Target, a bacterial ChrR-like cupin domain-containing protein: MDIEGFGTPIDPDRIEWVETPGGNSTKVLRVSEETGSYTALFKAEKGTVNPPHIHLGPADFYVLSGRMDYRGGSSKAGDWIYEPNGAVHEATSHPEETVYLANVHGAIAFYGEDPGDGSERPIVGISDWRGMKAIQDLQKTTG

Starting minibinder: MTAKEIAEKGDYESIELSYRADRFTNYSFTAKVDGDRYYFSITYNKTKNGEVKPSYHDLLTLKI

Here is the predicted structure of the unmutated complex.
């Protein structure tokens, strides 16, 4: 017999999206404090641009629908993308509404503008397990 | 409400270290403003000259 909530299928259609400013919505499937990892579905509205960022742990993304443009290329439904620990890339854009599954094994840190004084670009936002836990605690499920 | 407004006005409930690196440290917070509860973050960045500057995360701010 499984521990409550483990090994049981999750139906994402029973989870309501949690909207955040900037055109992104989230359904959290798993959060691990112990490892600092999370699994979530993300929905980016058409026209969403997410800031440049660094992966402070590996991550993989499976595109379910729509389009994700960066590094001079495009990812679409059925594509799988791997970002190794330390990967940096420019802003990600979505010419159409995009839904993707993300497994993130660490924080994603978002860059601000170059300060122009020789300093590294500042970090202006972090997506991590604590933020995903807060979203998970807020999200509603339907019976 | 913006993260900066919550940080200035809030009655703080929790402060948690979320990430520490050489040049930045992120804390997450919960706080109340006028009976409403918020989750928000502040990233403290260290400049080349050792100055520490905050950044407020509006995109990661939640009313909870």
């Amino acid at each position: 017999m499984d521990i409550e909530g483990f090994g049981t299928p999750i139906d994402p259609d029973r989870i309501e999206w949690v909207e955040t400013p900037g055109g992104n919505s989230t359904k959290v499937l798993r959060v691990s404090e112990e490892t600092g990892s999370y699994t979530a579905l993300f929905k980016a509205e058409k026209g969403t641009v997410n800031p440049p960022h660094i992966h402070l742990g590996p991550a993989d993304f499976y595109v379910l629908s729509g389009r994700m443009d960066y590094r001079g290329g495009s990812s679409k439904a059925g594509d799988w993308i791997y970002e190794p620990n330390g990967a940096v890339h420019e802003a990600t854009s979505h010419p159409e509404e995009t839904v993707y599954l993300a497994n993130v094994h660490g924080a994603i840190a978002f860059y601000g503008e170059d300060p122009g004084d020789g300093s590294e670009r500042p970090i202006v936002g972090i997506s991590d397990w604590r933020g995903m836990k807060a979203i998970q605690d807020l999200q509603k499920t339907t019976g | 409400m913006t993260a900066k407004e919550i940080a200035e006005k809030g009655d703080y409930e929790s402060i948690e270290l979320s990430y520490r690196a050489d040049r930045f440290t992120n804390y997450s917070f919960t706080a109340k403003v006028d009976g409403d509860r918020y989750y928000f973050s502040i990233t403290y960045n260290k400049t080349k000259n050792g100055e520490v500057k905050p950044s407020y995360h509006d995109l990661l701010t939640l009313k909870i």

All structures and binding outcomes here are computed predictions, with no affinity measurements behind them.

## Step 1: Positions 16, 55 and 57

The binder edits E16->D/S55->H/H57->Y sharply decreased predicted affinity relative to the starting design. Binder E16 had formed a salt bridge with target R130, S55 had rested against target V124, and H57 against target V124 and G125. The variant could not be placed reliably, so its contacts were unknown. The shorter aspartate or bulkier tyrosine may have fitted poorly, but no single edit could be blamed.

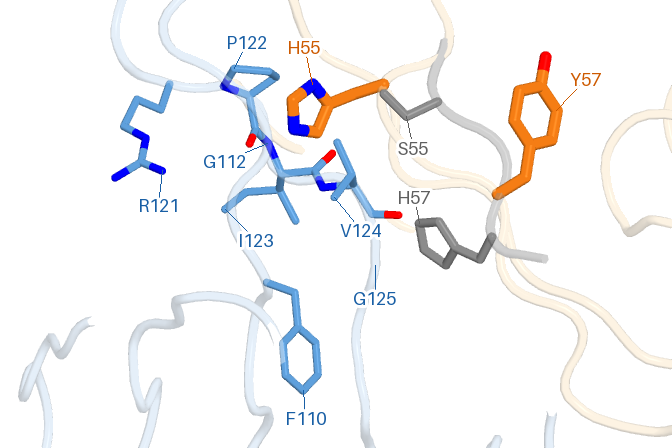
H57->Y and S55->H overlaid on the earlier pose near target F110 and P122 to G125, with old side chains gray, new ones orange and target residues blue. Each close-up shows one of several predicted models, with close polar atoms joined by dashes; some don't hold up in repeat predictions, and the text doesn't count them.

## Step 2: Position 29

With F29->L, predicted affinity was much lower than for the starting design. Binder F29, on the second strand, had made no consistent contact with the target, and the leucine variant had no dependable binding geometry. The contacts did not explain the loss.

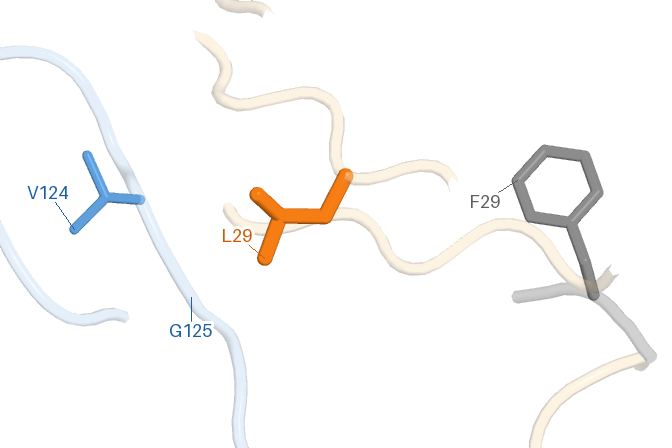
F29->L overlaid on the earlier pose, with target V124 and G125.

## Step 3: Positions 24, 26 and 39

Predicted affinity decreased with F24->T/N26->T/Y39->W. On the binder's second strand, F24 had lain against target I123 and I126, and N26 against I126. On the third, Y39 had contacted target G131 and A134 and hydrogen-bonded to the G131 backbone. The variant's placement was uncertain. Small threonines may have covered the isoleucines poorly, and tryptophan lacks tyrosine's hydroxyl, but these effects could not be separated.

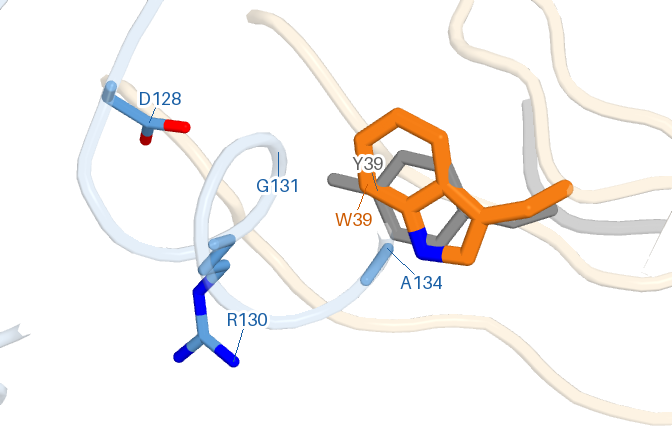
Y39->W beside target D128, R130, G131 and A134.

## Step 4: Positions 16, 60 and 62

The combination E16->L/L60->V/L62->F lowered predicted affinity. Binder E16 had paired with target R130, L60 had grazed target I126 and S127, and L62 had sat against A134 and I135 of the target helix. No reliable complex emerged for the variant. Leucine cannot form a salt bridge, which was one plausible cost, although the reshaped hydrophobic side chains may also have mattered.

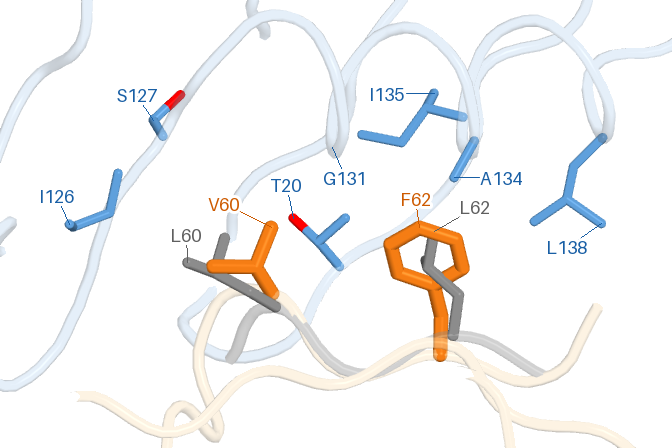
L62->F and L60->V among target I126, S127, A134, I135 and L138.

## Step 5: Positions 19, 45 and 55

After Y19->W/N45->W/S55->V, predicted affinity was lower, leaving the starting sequence as the best design so far. Binder W19 kept the tyrosine's contacts with target L56 and A107, added I126 and hydrogen-bonded to D128. Binder V55 spread from target V124 across I123 to I126. Binder W45 reached target E120 but gave up the asparagine's hydrogen bond to the I123 backbone.

The binder also shifted, losing hydrogen bonds from its L17 backbone to target R130 and from its S18 to target D128. Wider packing apparently did not make up for the disturbed polar contacts.

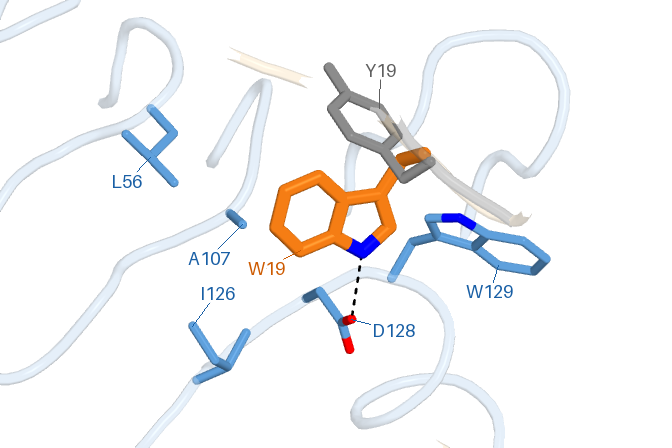
Y19->W near target L56, A107, I126 and D128, with the old binder overlaid on the new pose.

## Step 6: Positions 47 and 57

The pair T47->D/H57->M increased predicted affinity, and both edits were carried forward. Binder position 47 only brushed target S119, before and after. In the binder loop, M57 retained the histidine's contacts with target V124 and G125 and extended to P51 and F110, nonpolar partners well suited to a flexible, hydrophobic side chain.

Elsewhere, binder T43 gained packing against target V124 and a hydrogen bond to its backbone, and binder L60 met target F110, while binder S18 lost its bond to target D128. Methionine looked the likelier contributor, though this step did not isolate it.

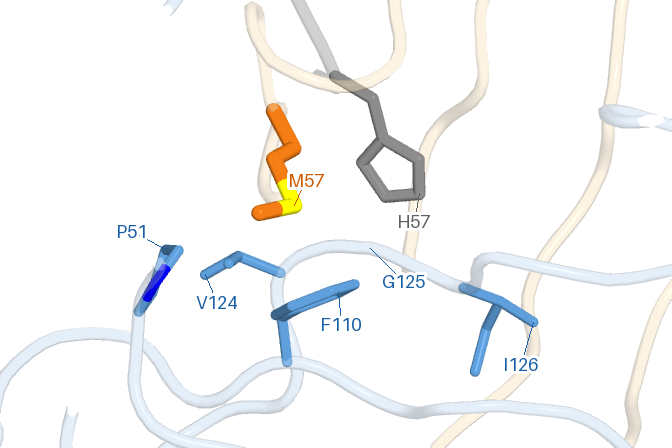
H57->M with target P51, F110 and V124 to I126.

## Step 7: Position 62

Against the new best design so far, L62->N caused a large decrease in predicted affinity. The leucine, on the binder's fifth strand, had leaned on target A134 and I135, whereas asparagine found no lasting partner. Binder Y39 and T43 also lost their hydrogen bonds to the backbones of target G131 and V124, respectively. A polar amide probably suited this hydrophobic helix face poorly, with effects that spread along the interface.

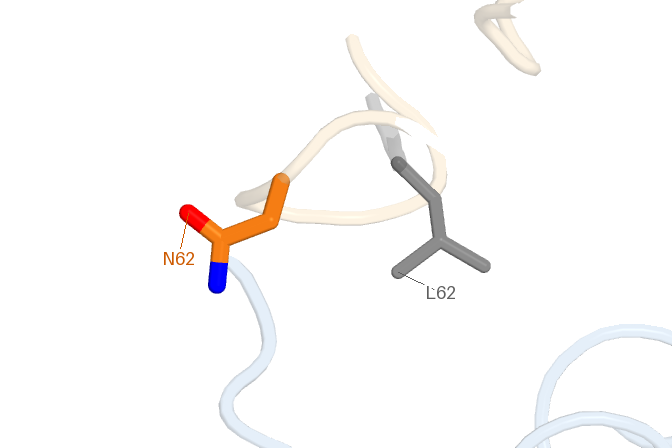
L62->N, with the old binder overlaid on the new pose and no target residue near enough to draw.

## Step 8: Positions 39 and 43

Predicted affinity was far lower with Y39->W/T43->E, and the variant's position on the target was unresolved. Binder Y39 had contacted target R130, G131 and A134. Binder T43 had fitted against target I123 and V124 while hydrogen-bonding to the backbones of V124 and G125. A longer, charged glutamate may have been hard to accommodate so close to the target strand. Tryptophan at 39 had now appeared in two losses, but never alone.

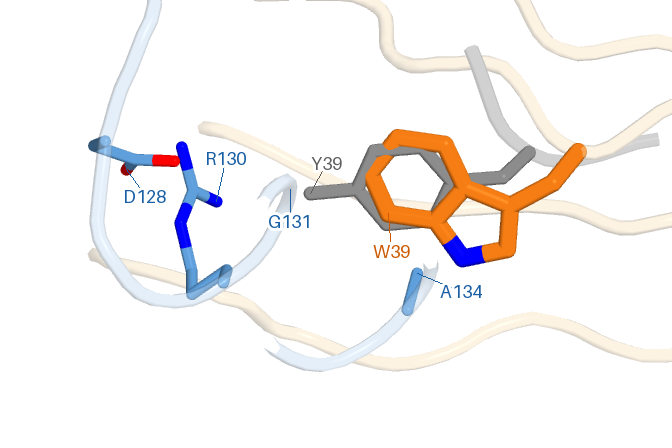
Y39->W shown against target D128, R130, G131 and A134.

## Step 9: Positions 28 and 57

Introducing S28->Y/M57->V decreased predicted affinity. Binder S28 had scarcely reached target R130, while Y28 contacted D128, R130 and G131 and hydrogen-bonded to D128. Binder V57 made a main-chain hydrogen bond with target V124 but lacked methionine's packing against P51, F110 and G125. Binder Y39 also lost its hold on target G131. Either valine's short reach or the new tyrosine's intrusion near Y39 could have outweighed the added contacts.

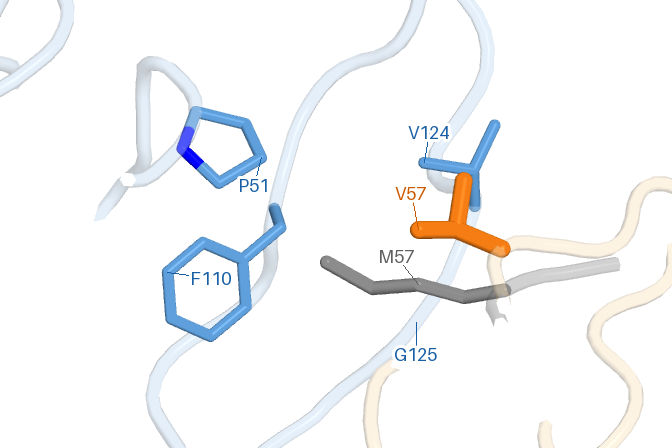
M57->V beside target P51, F110, V124 and G125.

## Step 10: Position 24

The single edit F24->R gave lower predicted affinity. The binder's phenylalanine had covered target I123 and I126. Arginine kept I123, formed a salt bridge with target E120 and hydrogen-bonded to the target R121 backbone, but left I126. Charged groups pay a price for shedding water, so the new polar contacts may have been worth less than the aromatic packing they replaced.

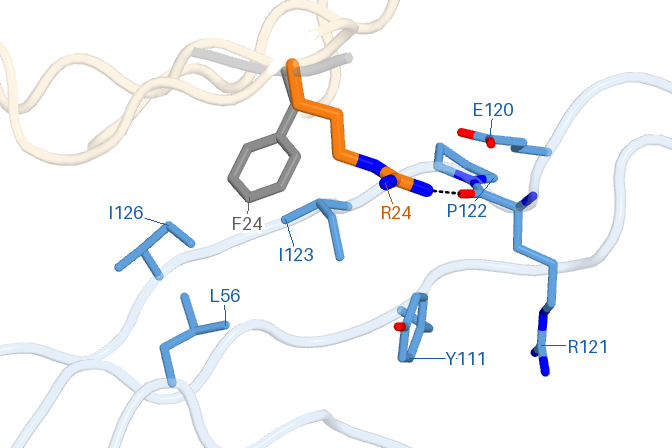
F24->R among target E120, R121, I123 and I126.

## Step 11: Positions 39, 62 and 63

With Y39->H/L62->I/K63->S, predicted affinity decreased steeply. Binder H39 maintained none of the tyrosine's contacts with target R130, G131 and A134. Binder I62 touched target L138 instead of A134 and I135, and S63 lost the lysine's faint contact with L138. Although binder L60 picked up target A134 and I135, binder F24 parted from target I126, and binder T43 from target V124. A disrupted fit to the helix was a plausible cause, with each edit's share unknown.

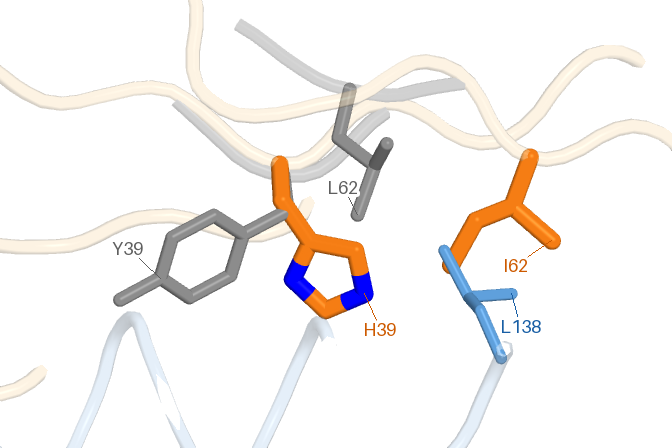
L62->I and Y39->H with target L138, the old binder overlaid on the new pose.

## Step 12: Position 55

Predicted affinity was higher with S55->H, which joined the best design so far. On the binder's fourth strand, serine had contacted only target V124. Histidine kept that contact and added target P122, probably because its ring offered a broader surface to the proline. The same edit had been part of the large loss in step 1, showing how a useful change can be hidden by its companions or its sequence background.

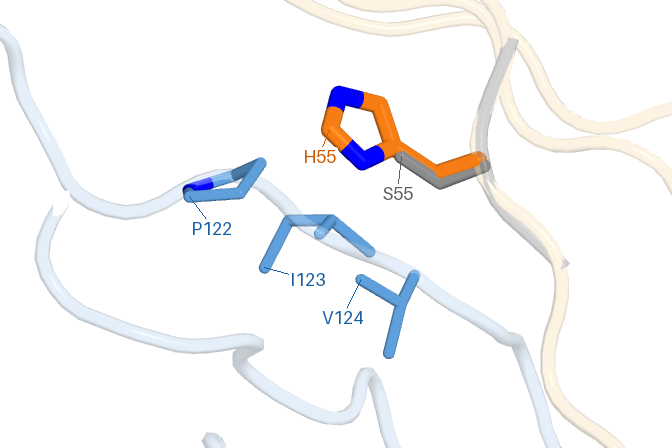
S55->H next to target P122, I123 and V124.

## Step 13: Positions 59, 60 and 62

The edits L59->M/L60->F/L62->F left predicted affinity about the same and were not kept. Binder M59 held target P51 and exchanged G22 for F110. Binder F60 retained target F110, I126 and S127 but lost G125, while binder F62 added target L138 to T20, A134 and I135. Meanwhile, binder M57 lost target P51 and binder I64 lost target L138. These hydrophobic swaps seemed mainly to redistribute the packing.

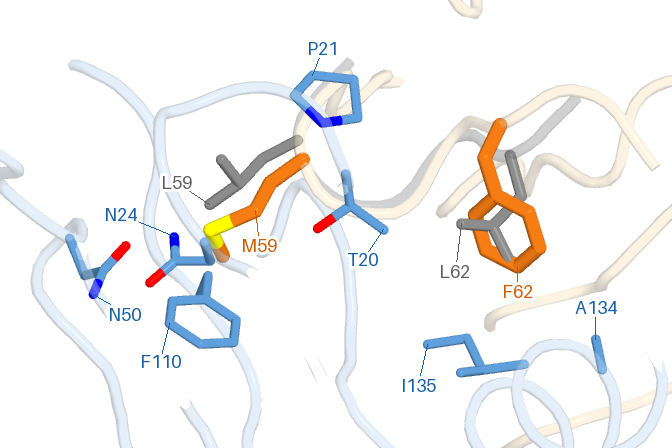
L62->F and L59->M near target T20, P21, F110, A134 and I135.

## Step 14: Position 61

Predicted affinity was essentially unchanged by T61->V, so threonine stayed. Both side chains only skimmed target P21, suggesting that a hydroxyl or a methyl mattered little here. Nearby, binder L62 traded target T20 for L138, and binder L60 lost target F110 and S127.

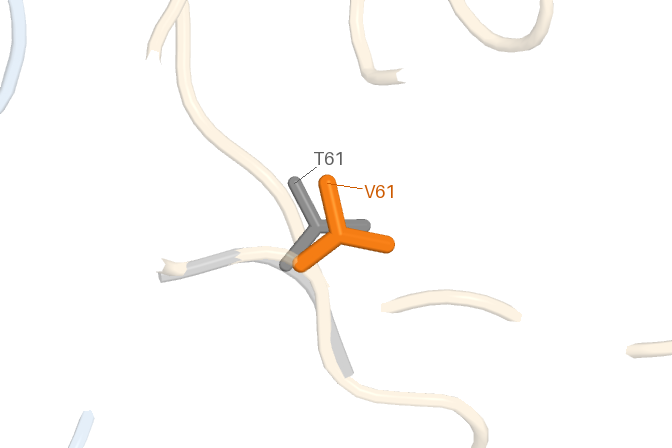
T61->V, with no target residue close enough to be shown.

## Step 15: Position 57

The edit M57->Q made predicted affinity much lower. The binder's methionine had spanned target P51, F110, V124 and G125. Glutamine kept only G125, although it added a hydrogen bond to the target I126 backbone. Because the two side chains are similar in length, this single edit suggested that nonpolar character mattered here, and it supported the reading of step 6.

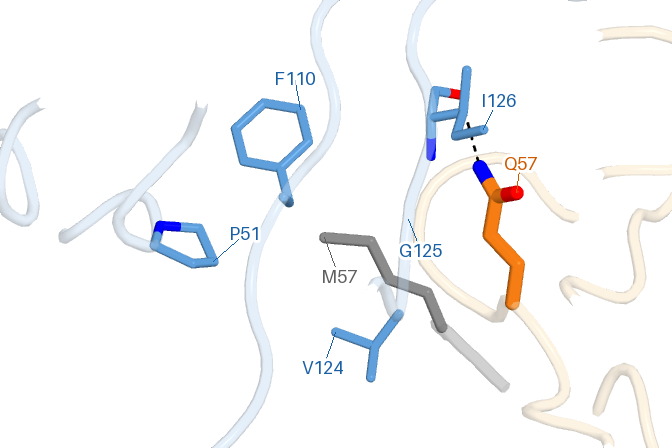
M57->Q with target P51, F110 and V124 to I126.

## Step 16: Positions 29, 41 and 59

Predicted affinity increased with F29->A/S41->N/L59->E, and all three edits were carried forward. On the binder's third strand, S41 had hardly reached target G125, whereas the longer N41 settled against it and hydrogen-bonded to the I126 backbone. Binder E59 replaced leucine's packing against target G22 and P51 with glancing contacts from T20 to G22. Binder Y19 also gained target I126, and binder M57 formed a main-chain hydrogen bond with target V124.

Closer engagement of the target strand was a reasonable explanation, but no edit was tested alone. Binder A29, like F29, had no persistent target contact, leaving unexplained why alanine was tolerated here when leucine had been so costly in step 2.

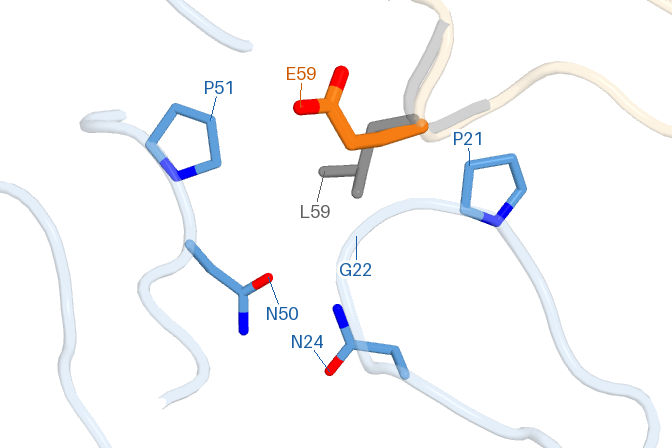
L59->E near target P21, G22, N24, N50 and P51.

## Step 17: Position 26

With N26->L, predicted affinity stayed roughly level with the best design so far, and the edit was not retained. Leucine kept the asparagine's contact with target I126 and added G125. However, binder T43 lost its hydrogen bond to the target G125 backbone, and binder L60 lost target S127. The gain and losses may have cancelled.

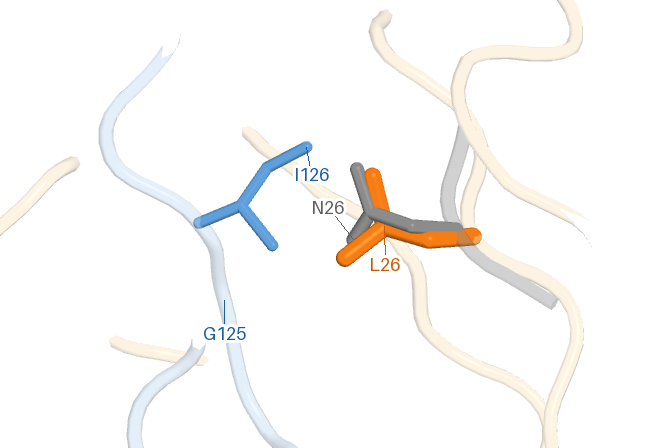
N26->L beside target G125 and I126.

## Step 18: Position 18

The edit S18->E made little difference to predicted affinity, and serine remained. Binder S18 had touched target R130. Glutamate added a salt bridge to that arginine but sat near the like charge of target D128. Binder E16 lost its own bridge to target R130, so the arginine effectively changed partners, which may explain the lack of benefit. Hydrogen bonds from binder T43 to target G125 and binder M57 to target V124 also disappeared.

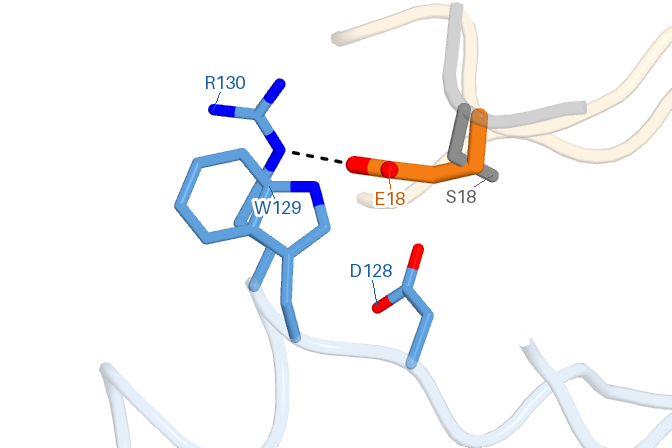
S18->E with target D128, W129 and R130.

## The resulting design

The best design overall came from step 16: MTAKEIAEKGDYESIELSYRADRFTNYSATAKVDGDRYYFNITYNKDKNGEVKPHYMDELTLKI

It carried F29->A/S41->N/T47->D/S55->H/H57->M/L59->E. Its predicted affinity was far higher than that of the starting design, and its interface was modelled with confidence.

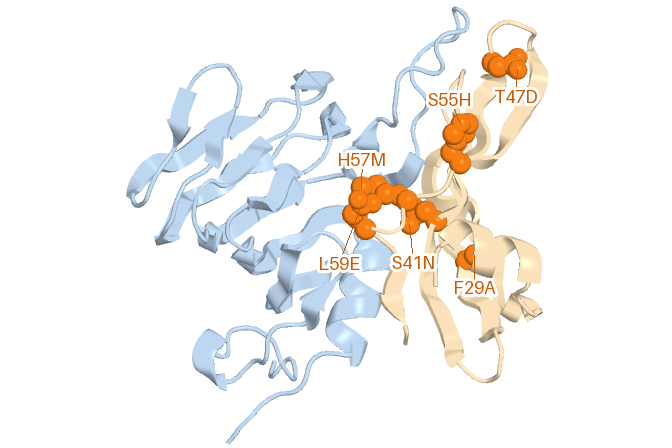
The whole final complex, with the target pale blue, the binder pale orange and side chains that differ from the start as orange spheres.

## What this target wants from a binder

The predictions favored a binder that followed target P122 to I126 closely, combining hydrophobic cover with hydrogen bonds to the backbone. Compact, neutral polar side chains at binder N41, T43 and N45 supplied such bonds. Rings supplied much of the cover: binder Y19 on target L56 and I126, binder F24 on target I123, and binder H55 on target P122 and V124. At binder position 57, the preference was for a long, flexible, nonpolar methionine reaching target P51 and F110, beside a hydrophobic residue at binder position 60.

Along the target helix, the predictions favored keeping binder Y39 against target G131, although its replacements were only tested with other edits. Binder position 62 called for a hydrophobic side chain on target A134 and I135, with leucine retained and phenylalanine tolerated in one combination. Salt bridges joined binder E16 to target R130 and binder R23 to target E120.

The changes most clearly disfavored were polar amides at binder positions 57 and 62, arginine at 24 and, for reasons the contacts did not reveal, leucine at 29. Combinations that replaced binder Y39 or put glutamate at 43 also lowered predicted affinity. In the single edits, a new hydrogen bond or salt bridge did not compensate for lost hydrophobic packing.